# Nanobody mutations against an Asgard peptidylprolyl isomerase

The target is a peptidylprolyl isomerase from the Asgard group, with this sequence: MTNVVIKTTKGDIKIQLFDSATPNTVKNFLDLVQRGFYNGLTFHRVIPDFMIQTGCMHGTGMGGHPDGIQSECEIKPEIKHKRGSLSMAHAGSCKHEPSGRKLGGTCSNGAQFYITHKATDWLDGVHTVFGQVTEGQEIVDAIQKGDKINQIIIV

The starting nanobody, numbered sequentially rather than by an antibody scheme, is: EVQLVESGGGLVQPGGSLRLSCAASGRTSSIYAVAWFRQAPGQEREFVAGISWSGRFTLYADSVRGRFTNSRDNSKNTLYLQMNSLRAEDTAVYYCAASTRSGIYDPMDPDYYDYWGQGTLVTVSS

Modelled complex:
Amino acid sequence: MTNVVIKTTKGDIKIQLFDSATPNTVKNFLDLVQRGFYNGLTFHRVIPDFMIQTGCMHGTGMGGHPDGIQSECEIKPEIKHKRGSLSMAHAGSCKHEPSGRKLGGTCSNGAQFYITHKATDWLDGVHTVFGQVTEGQEIVDAIQKGDKINQIIIV
Amino acid sequence: EVQLVESGGGLVQPGGSLRLSCAASGRTSSIYAVAWFRQAPGQEREFVAGISWSGRFTLYADSVRGRFTNSRDNSKNTLYLQMNSLRAEDTAVYYCAASTRSGIYDPMDPDYYDYWGQGTLVTVSS
């Protein structure tokens, strides 16, 4: 299990990644981390009592992967959105069976991700959950729109 | 394909309580989220409270937090908004709205909701 620390303008968030359950998503995320892609990006979308979202190069929510990559969701029935889930954002229409089998639509996973404030069960089967906050949930709760990622460190 | 009918509005004194109902019919298995919005004369519609179709996720506007409770009766496809400690500024037409879109949408944004009821009037007046 790979651990990362997201160093923000409000403090540090420690996250355990799900390397085995979501290997392609974790690989994509860590590649972007190692390239410094997330450094200086804002939390452009914060919805109180729901989640914080970041990873848009332009801060608009419309930014994708810097290389134009769009990847499929990795839906696992045993992994649900909890408080502090790290998940991939997308605007796609994809749907999955409870088993994780894709039923149809397009998953447009790029670079954007979100961290939940609490369980969000209607997102299960729609967005890949690829990590869990292990320390610093109070920092997640404190993030406001315009706060930034200073750096993400692979531990 | 989804129909929503609100009820339970009326005239109530400040400090009083009302319970609004939203009966859903049609393709209710397609619903992901339901919300209550309200609109006072001359104002834009504003978010009041949201609930996932399962009932497990709820969200409240700051102006109603602690006073209003959203709930769902799965056996009747009915959603309730229990409104306590009512104030004059709660006077508005209250709308039930439903979304059949899954994903990381803003539950406070009226554009997320594709199906709307006709509204029920709540008047808080001494």

Every structure and binding outcome described here is a computed prediction, not a measurement.

## T100V

The first candidate replaces the hydroxyl of T100 with a methyl group, at a CDR3 position that makes no consistent contact with the target. Predicted binding is essentially unchanged, and the starting sequence remains the working design. V100 does not engage the target either, which probably explains the indifference.

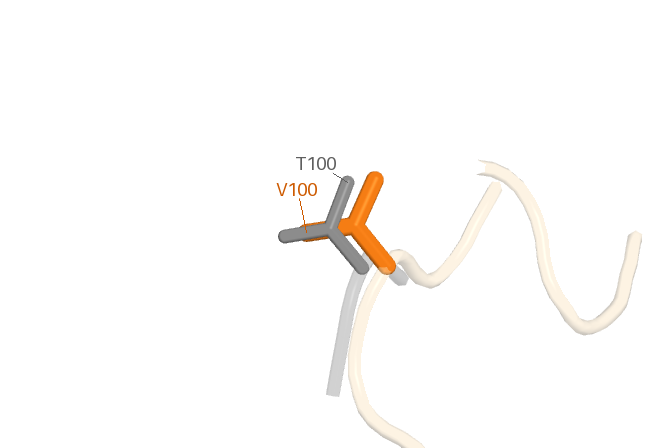
T100V, with no target residue near enough to draw; close-ups show the old side chain in gray, the new in orange and target residues in blue. Throughout, dashed lines are the polar contacts of just the one model drawn; the discussion ignores those that don't recur across predictions.

## G103L

G103, in CDR3, brushes the target's W122, L123, V126 and H127, and this mutation gives it a leucine side chain. The predicted effect is strongly negative, so glycine stays. The candidate cannot be placed reliably on the target. There may be no room for a side chain here, or the loop may need a backbone conformation that favors glycine.

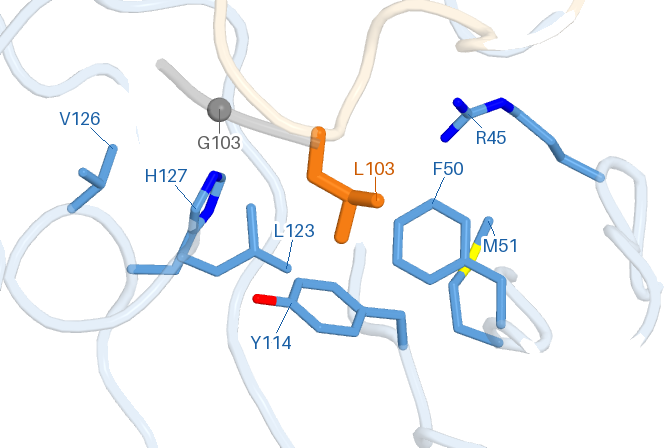
G103L among target residues including F50, L123, V126 and H127.

## I104A

CDR3's I104 nestles among the target's F50, A89, Y114, L123 and H127, while its backbone hydrogen-bonds to R45 and H127. With alanine in its place, the candidate is expected to be a much weaker binder and is set aside. No dependable binding geometry emerges. Alanine could still offer the same backbone bonds, so the likely problem is a hydrophobic pocket left largely empty.

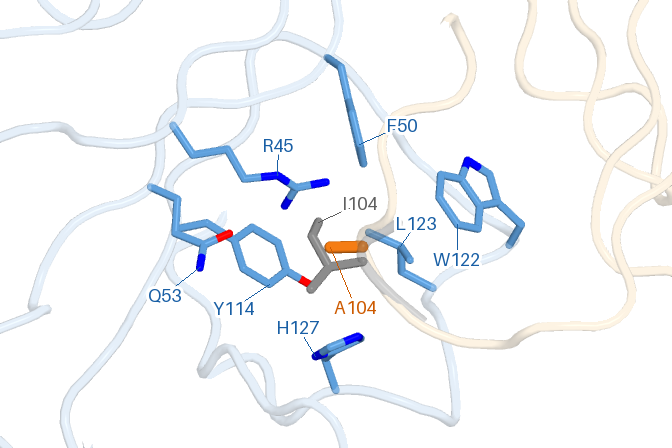
I104A with the target's R45, F50, Y114, L123 and H127.

## P107F

P107 rests against the target's F50, and this candidate puts a phenylalanine at that CDR3 position. Predicted affinity decreases sharply, and the proline is kept. The modelled complex is too uncertain to read contacts from. Although aromatic rings often pair well, this mutation adds bulk and removes proline's restraint on the backbone, and either could unsettle the loop.

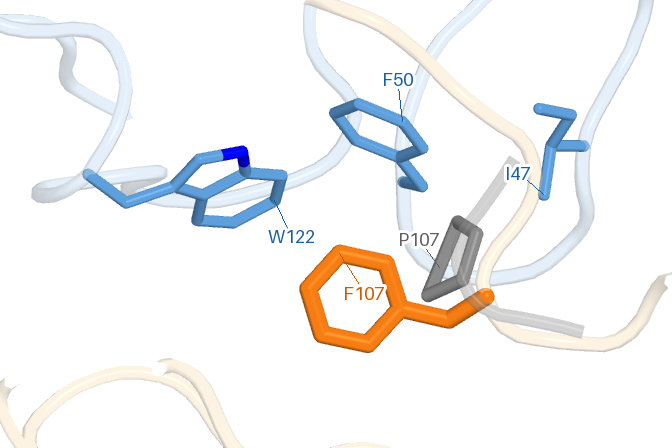
P107F beside the target's I47, F50 and W122.

## Y105L

Y105 of CDR3 only grazes the target's R45 and F50. When it becomes leucine, predicted binding is far weaker, with no well-defined docking arrangement, and the working design keeps its tyrosine. Such light contacts do not explain a loss this large. The ring may help shape the loop itself.

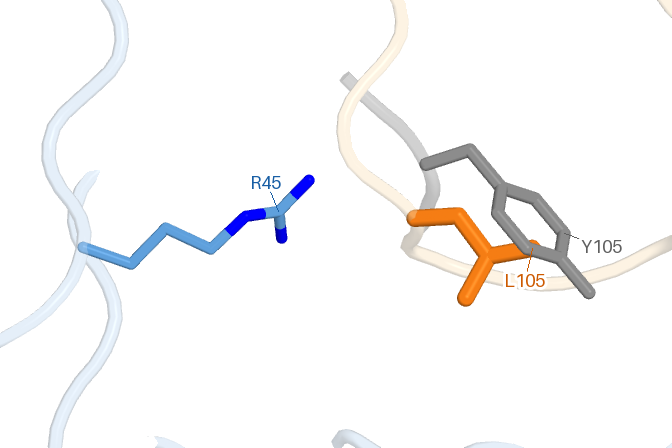
Y105L next to the target's R45.

## D106V

D106, also in CDR3, lies against the target's I47. Valine removes its negative charge and presents a branched hydrophobic group. The predicted effect is strongly negative, and the mutation is not adopted. The candidate has no trustworthy placement on the target. The original contact offers no explanation, since valine would seem a reasonable neighbor for isoleucine.

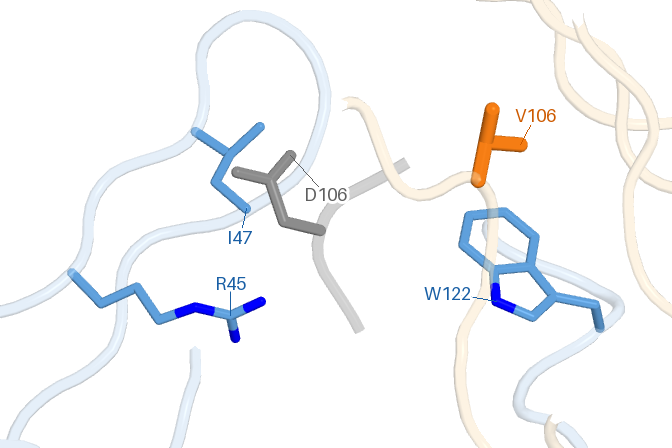
D106V, with the candidate superposed on the earlier design's pose, near the target's R45, I47 and W122.

## S102I

Here isoleucine replaces S102, a small polar CDR3 residue in contact with the target's V126. Predicted affinity decreases steeply, so serine remains. The nanobody no longer settles into a convincing position. Despite the hydrophobic neighbor, a bulky branched side chain may crowd this part of the loop, and the lost hydroxyl could also matter.

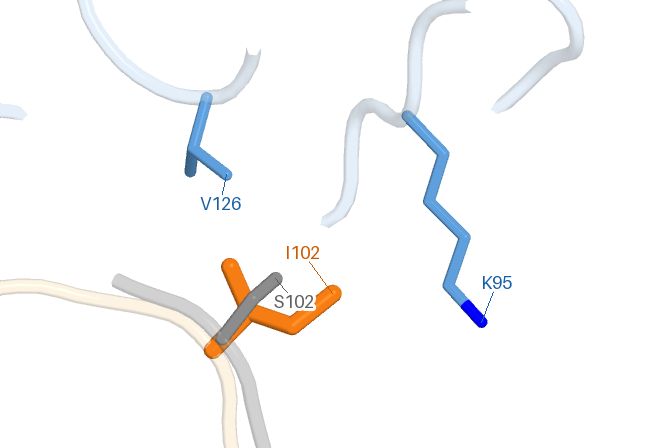
S102I alongside the target's K95 and V126.

## R56Q

In CDR2, R56 leans on the target's D121 and forms a salt bridge with it. Changing to neutral glutamine leaves predicted affinity about where it was, and the working design stands. Q56 still touches D121, without the salt bridge. The charge pair apparently contributes little, as is common where water can compete for both partners.

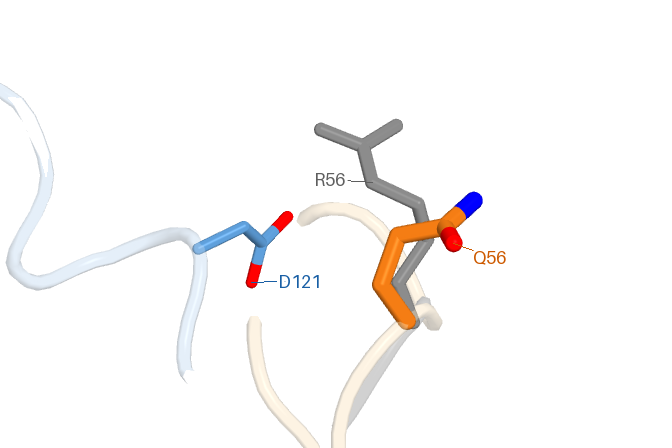
R56Q with the target's D121.

## G103S

This candidate puts serine, a small polar residue, at G103, where CDR3 skims the target's W122, L123, V126 and H127. It is expected to be a far weaker binder and is dropped. As with leucine, its position on the target is unresolved. That even serine is so costly suggests a need for glycine itself, whether for its size or its backbone freedom.

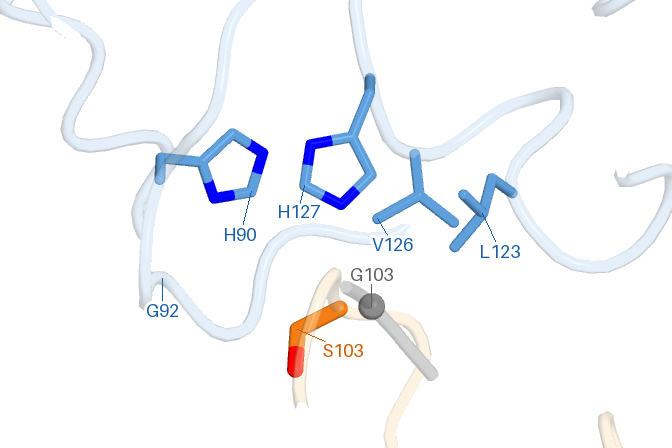
G103S near the target's H90, L123, V126 and H127.

## P107I

Isoleucine, aliphatic and smaller than phenylalanine, now replaces P107 at its contact with the target's F50. Predicted binding is much weaker, and proline again stays. No credible bound arrangement is found. With both an aromatic and an aliphatic substitute faring badly, hydrophobicity alone seems insufficient, and proline's compact, rigid ring is probably what counts.

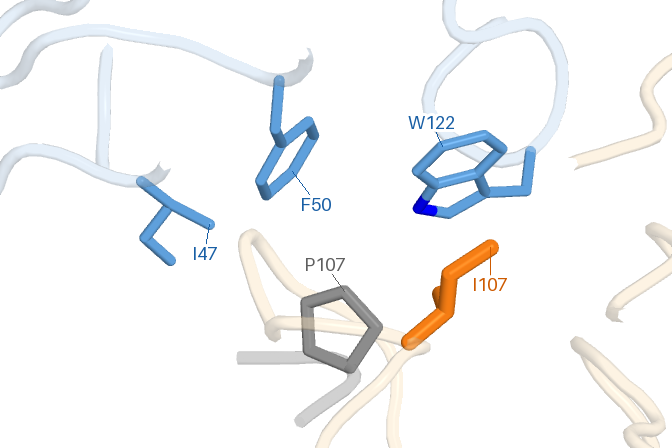
P107I with the target's I47, F50 and W122.

## I104L

I104 occupies the pocket lined by the target's F50, A89, Y114, L123 and H127, and leucine offers the same volume with different branching. The predicted effect is neutral, so the working design retains isoleucine. L104 preserves the backbone hydrogen bonds to R45 and H127 and still meets F50, A89 and Y114, trading packing against L123 and H127 for M51. Taken with the alanine result, this suggests the pocket needs filling but is flexible about exact shape.

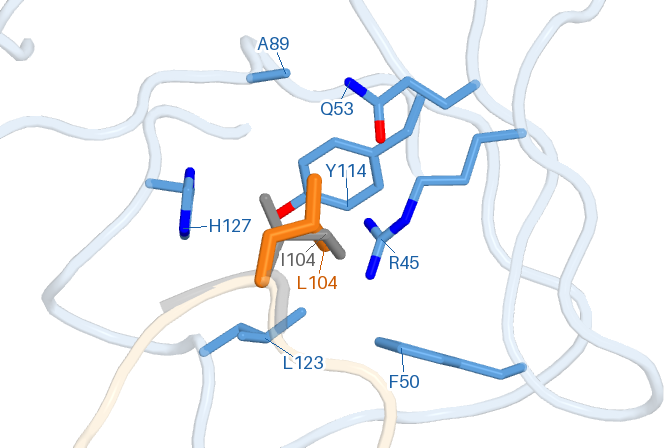
I104L surrounded by target residues including R45, F50, A89, Y114 and H127.

## A33F

A33 sits in CDR1 and has no persistent contact with the target. With phenylalanine there, predicted affinity increases substantially, and this candidate becomes the working design. F33 reaches the target's W122, and the backbone of the nanobody's Y105 gains a hydrogen bond to the target's R45. The likely benefit is that a larger hydrophobic side chain covers tryptophan surface that alanine cannot reach.

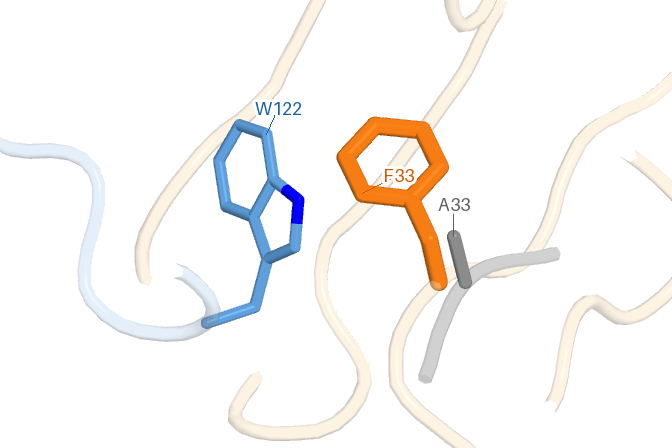
A33F beside the target's W122.

## M108I

On the A33F background, isoleucine replaces CDR3's M108, which lightly touches the target's I47. This candidate is expected to be a weaker binder and is not carried forward. I108 makes no steady contact with the target. Methionine's longer, more flexible chain probably spans a gap that isoleucine cannot.

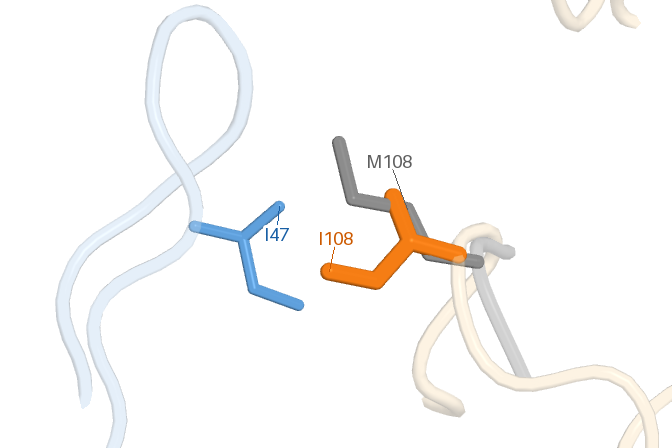
M108I near the target's I47.

## T58V

T58 in CDR2 hydrogen-bonds through its backbone to the target's K118. Swapping it for the similarly shaped valine makes no appreciable difference to predicted binding, and threonine is retained. V58 forms the same bond, as one would expect of an interaction that does not use the side chain.

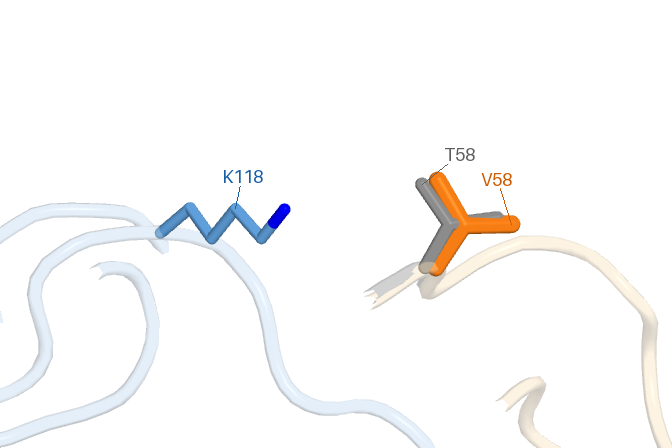
T58V with the target's K118.

## F33I

F33, the CDR1 residue lying against the target's W122, is changed to isoleucine. Predicted affinity holds roughly level, and phenylalanine stays in the working design. I33 still contacts W122, although the nanobody's S52 loses its contact with that tryptophan and Y105 loses its backbone bond to the target's R45. Hydrophobic bulk at position 33 thus seems to matter more than aromaticity or those accompanying contacts.

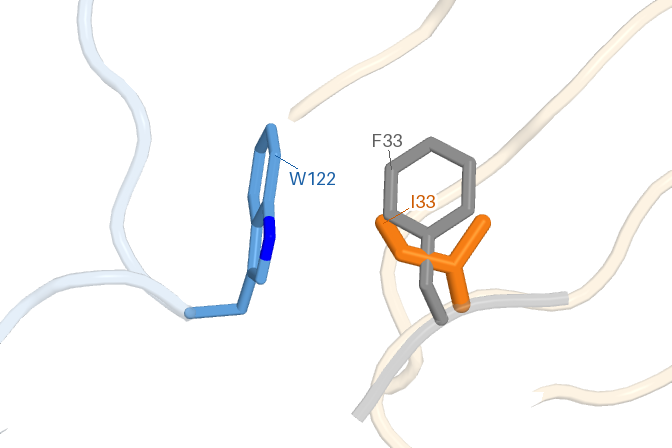
F33I next to the target's W122.

## F57N

F57 spreads across the target's F50, K118, T120 and W122 from CDR2, and this mutation substitutes a small polar asparagine. Predicted binding is about as strong as before, so the working design is unchanged.

N57 touches the target's A119, D121 and W122 and hydrogen-bonds to the backbone of D121, while the nanobody's L59 picks up the target's K118 and W122. The packing of R56 against D121 and the backbone bond from Y105 to R45 both disappear. The new interactions plausibly offset the loss of the ring.

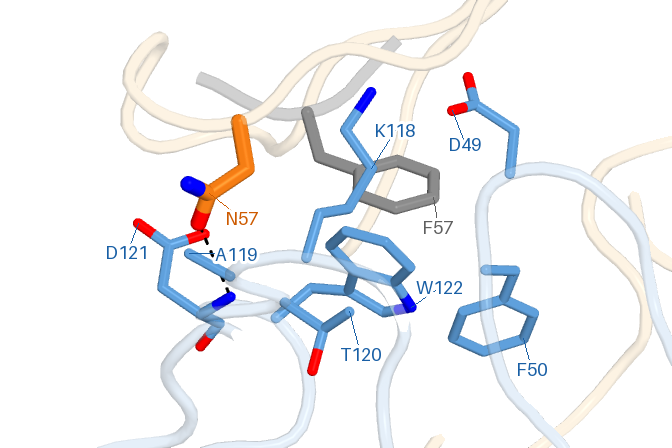
F57N among target residues including F50, K118, A119, D121 and W122.

## Y105P

In the working design, CDR3's Y105 makes a backbone hydrogen bond to the target's R45. Replacing it with proline has a strongly negative predicted effect, and the tyrosine is kept. P105 retains that bond and adds contacts with the target's F50 and W122, while the nanobody's Y32 loses touch with W122. These changes do not readily account for so large a drop. Since leucine is also costly here, the tyrosine side chain probably supplies something that aliphatic residues lack.

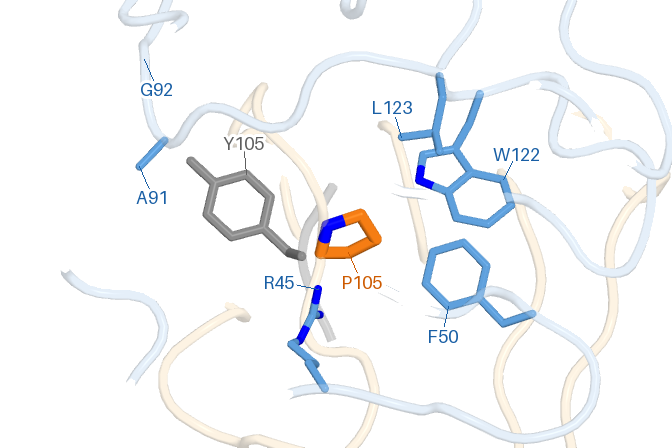
Y105P with the target's R45, F50, A91 and W122.

## D106V with F33 present

This candidate repeats D106V, now on the A33F background, where D106 still lies against the target's I47. Predicted binding is stronger, and the candidate becomes the working design.

V106 itself only brushes the target's W122, but its surroundings shift. The nanobody's L59 gains the target's I47 and F50, and S102 exchanges its contact with the target's V126 for a hydrogen bond to the W122 backbone. The Y32 contact with W122 and the Y105 backbone bond to R45 are lost. The gain therefore looks indirect. Only position 33 distinguishes this candidate from the earlier D106V, so F33 may hold the nanobody in place well enough for CDR3 to rearrange profitably.

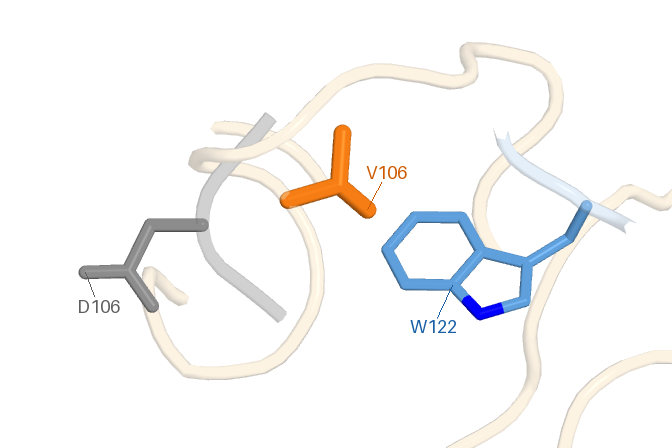
D106V near the target's W122, with the previous nanobody superposed on the new pose.

## The resulting design and what the target favors

The best design of the run carries A33F and D106V. It is expected to be a much stronger binder than the starting nanobody, and its interface is modelled with confidence.

Its sequence is: EVQLVESGGGLVQPGGSLRLSCAASGRTSSIYFVAWFRQAPGQEREFVAGISWSGRFTLYADSVRGRFTNSRDNSKNTLYLQMNSLRAEDTAVYYCAASTRSGIYVPMDPDYYDYWGQGTLVTVSS

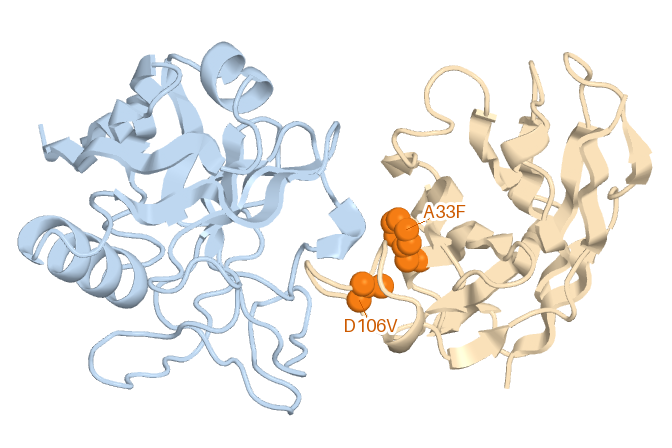
The final complex, with the target in pale blue, the nanobody in pale orange and the side chains that differ from the start as orange spheres.

The predictions favor a binder that both fills the pocket around the target's F50, M51, Y114 and H127 and covers the helical residue W122. For the pocket, position 104 needs a sizable aliphatic side chain, isoleucine or leucine, with its backbone bonded to the target's R45 and H127. For W122, position 33 needs hydrophobic bulk, and phenylalanine and isoleucine serve about equally.

The rest of the contacting CDR3 segment appears much less forgiving. The predictions favor keeping small, polar S102, glycine at 103, proline at 107 against the target's F50 and W122, and the long M108 reaching its I47. They also favor Y105, which in the final model contacts the target's R45, Q53, H90 and A91 and hydrogen-bonds to Q53. Valine at 106 helps with F33 present but is very costly with A33.

CDR2 has more latitude, tolerating separate mutations at 56, 57 and 58 as it runs past the target's K118 and D121. The nanobody's S54 hydrogen bond to D121, L59 packing against I47 and F50, and framework R65 salt bridge to D49 are also present, though none is tested by mutation. What the predictions chiefly discourage is shrinking residue 104, adding a side chain at 103, or replacing S102, Y105 or P107 simply because a neighboring target surface looks hydrophobic.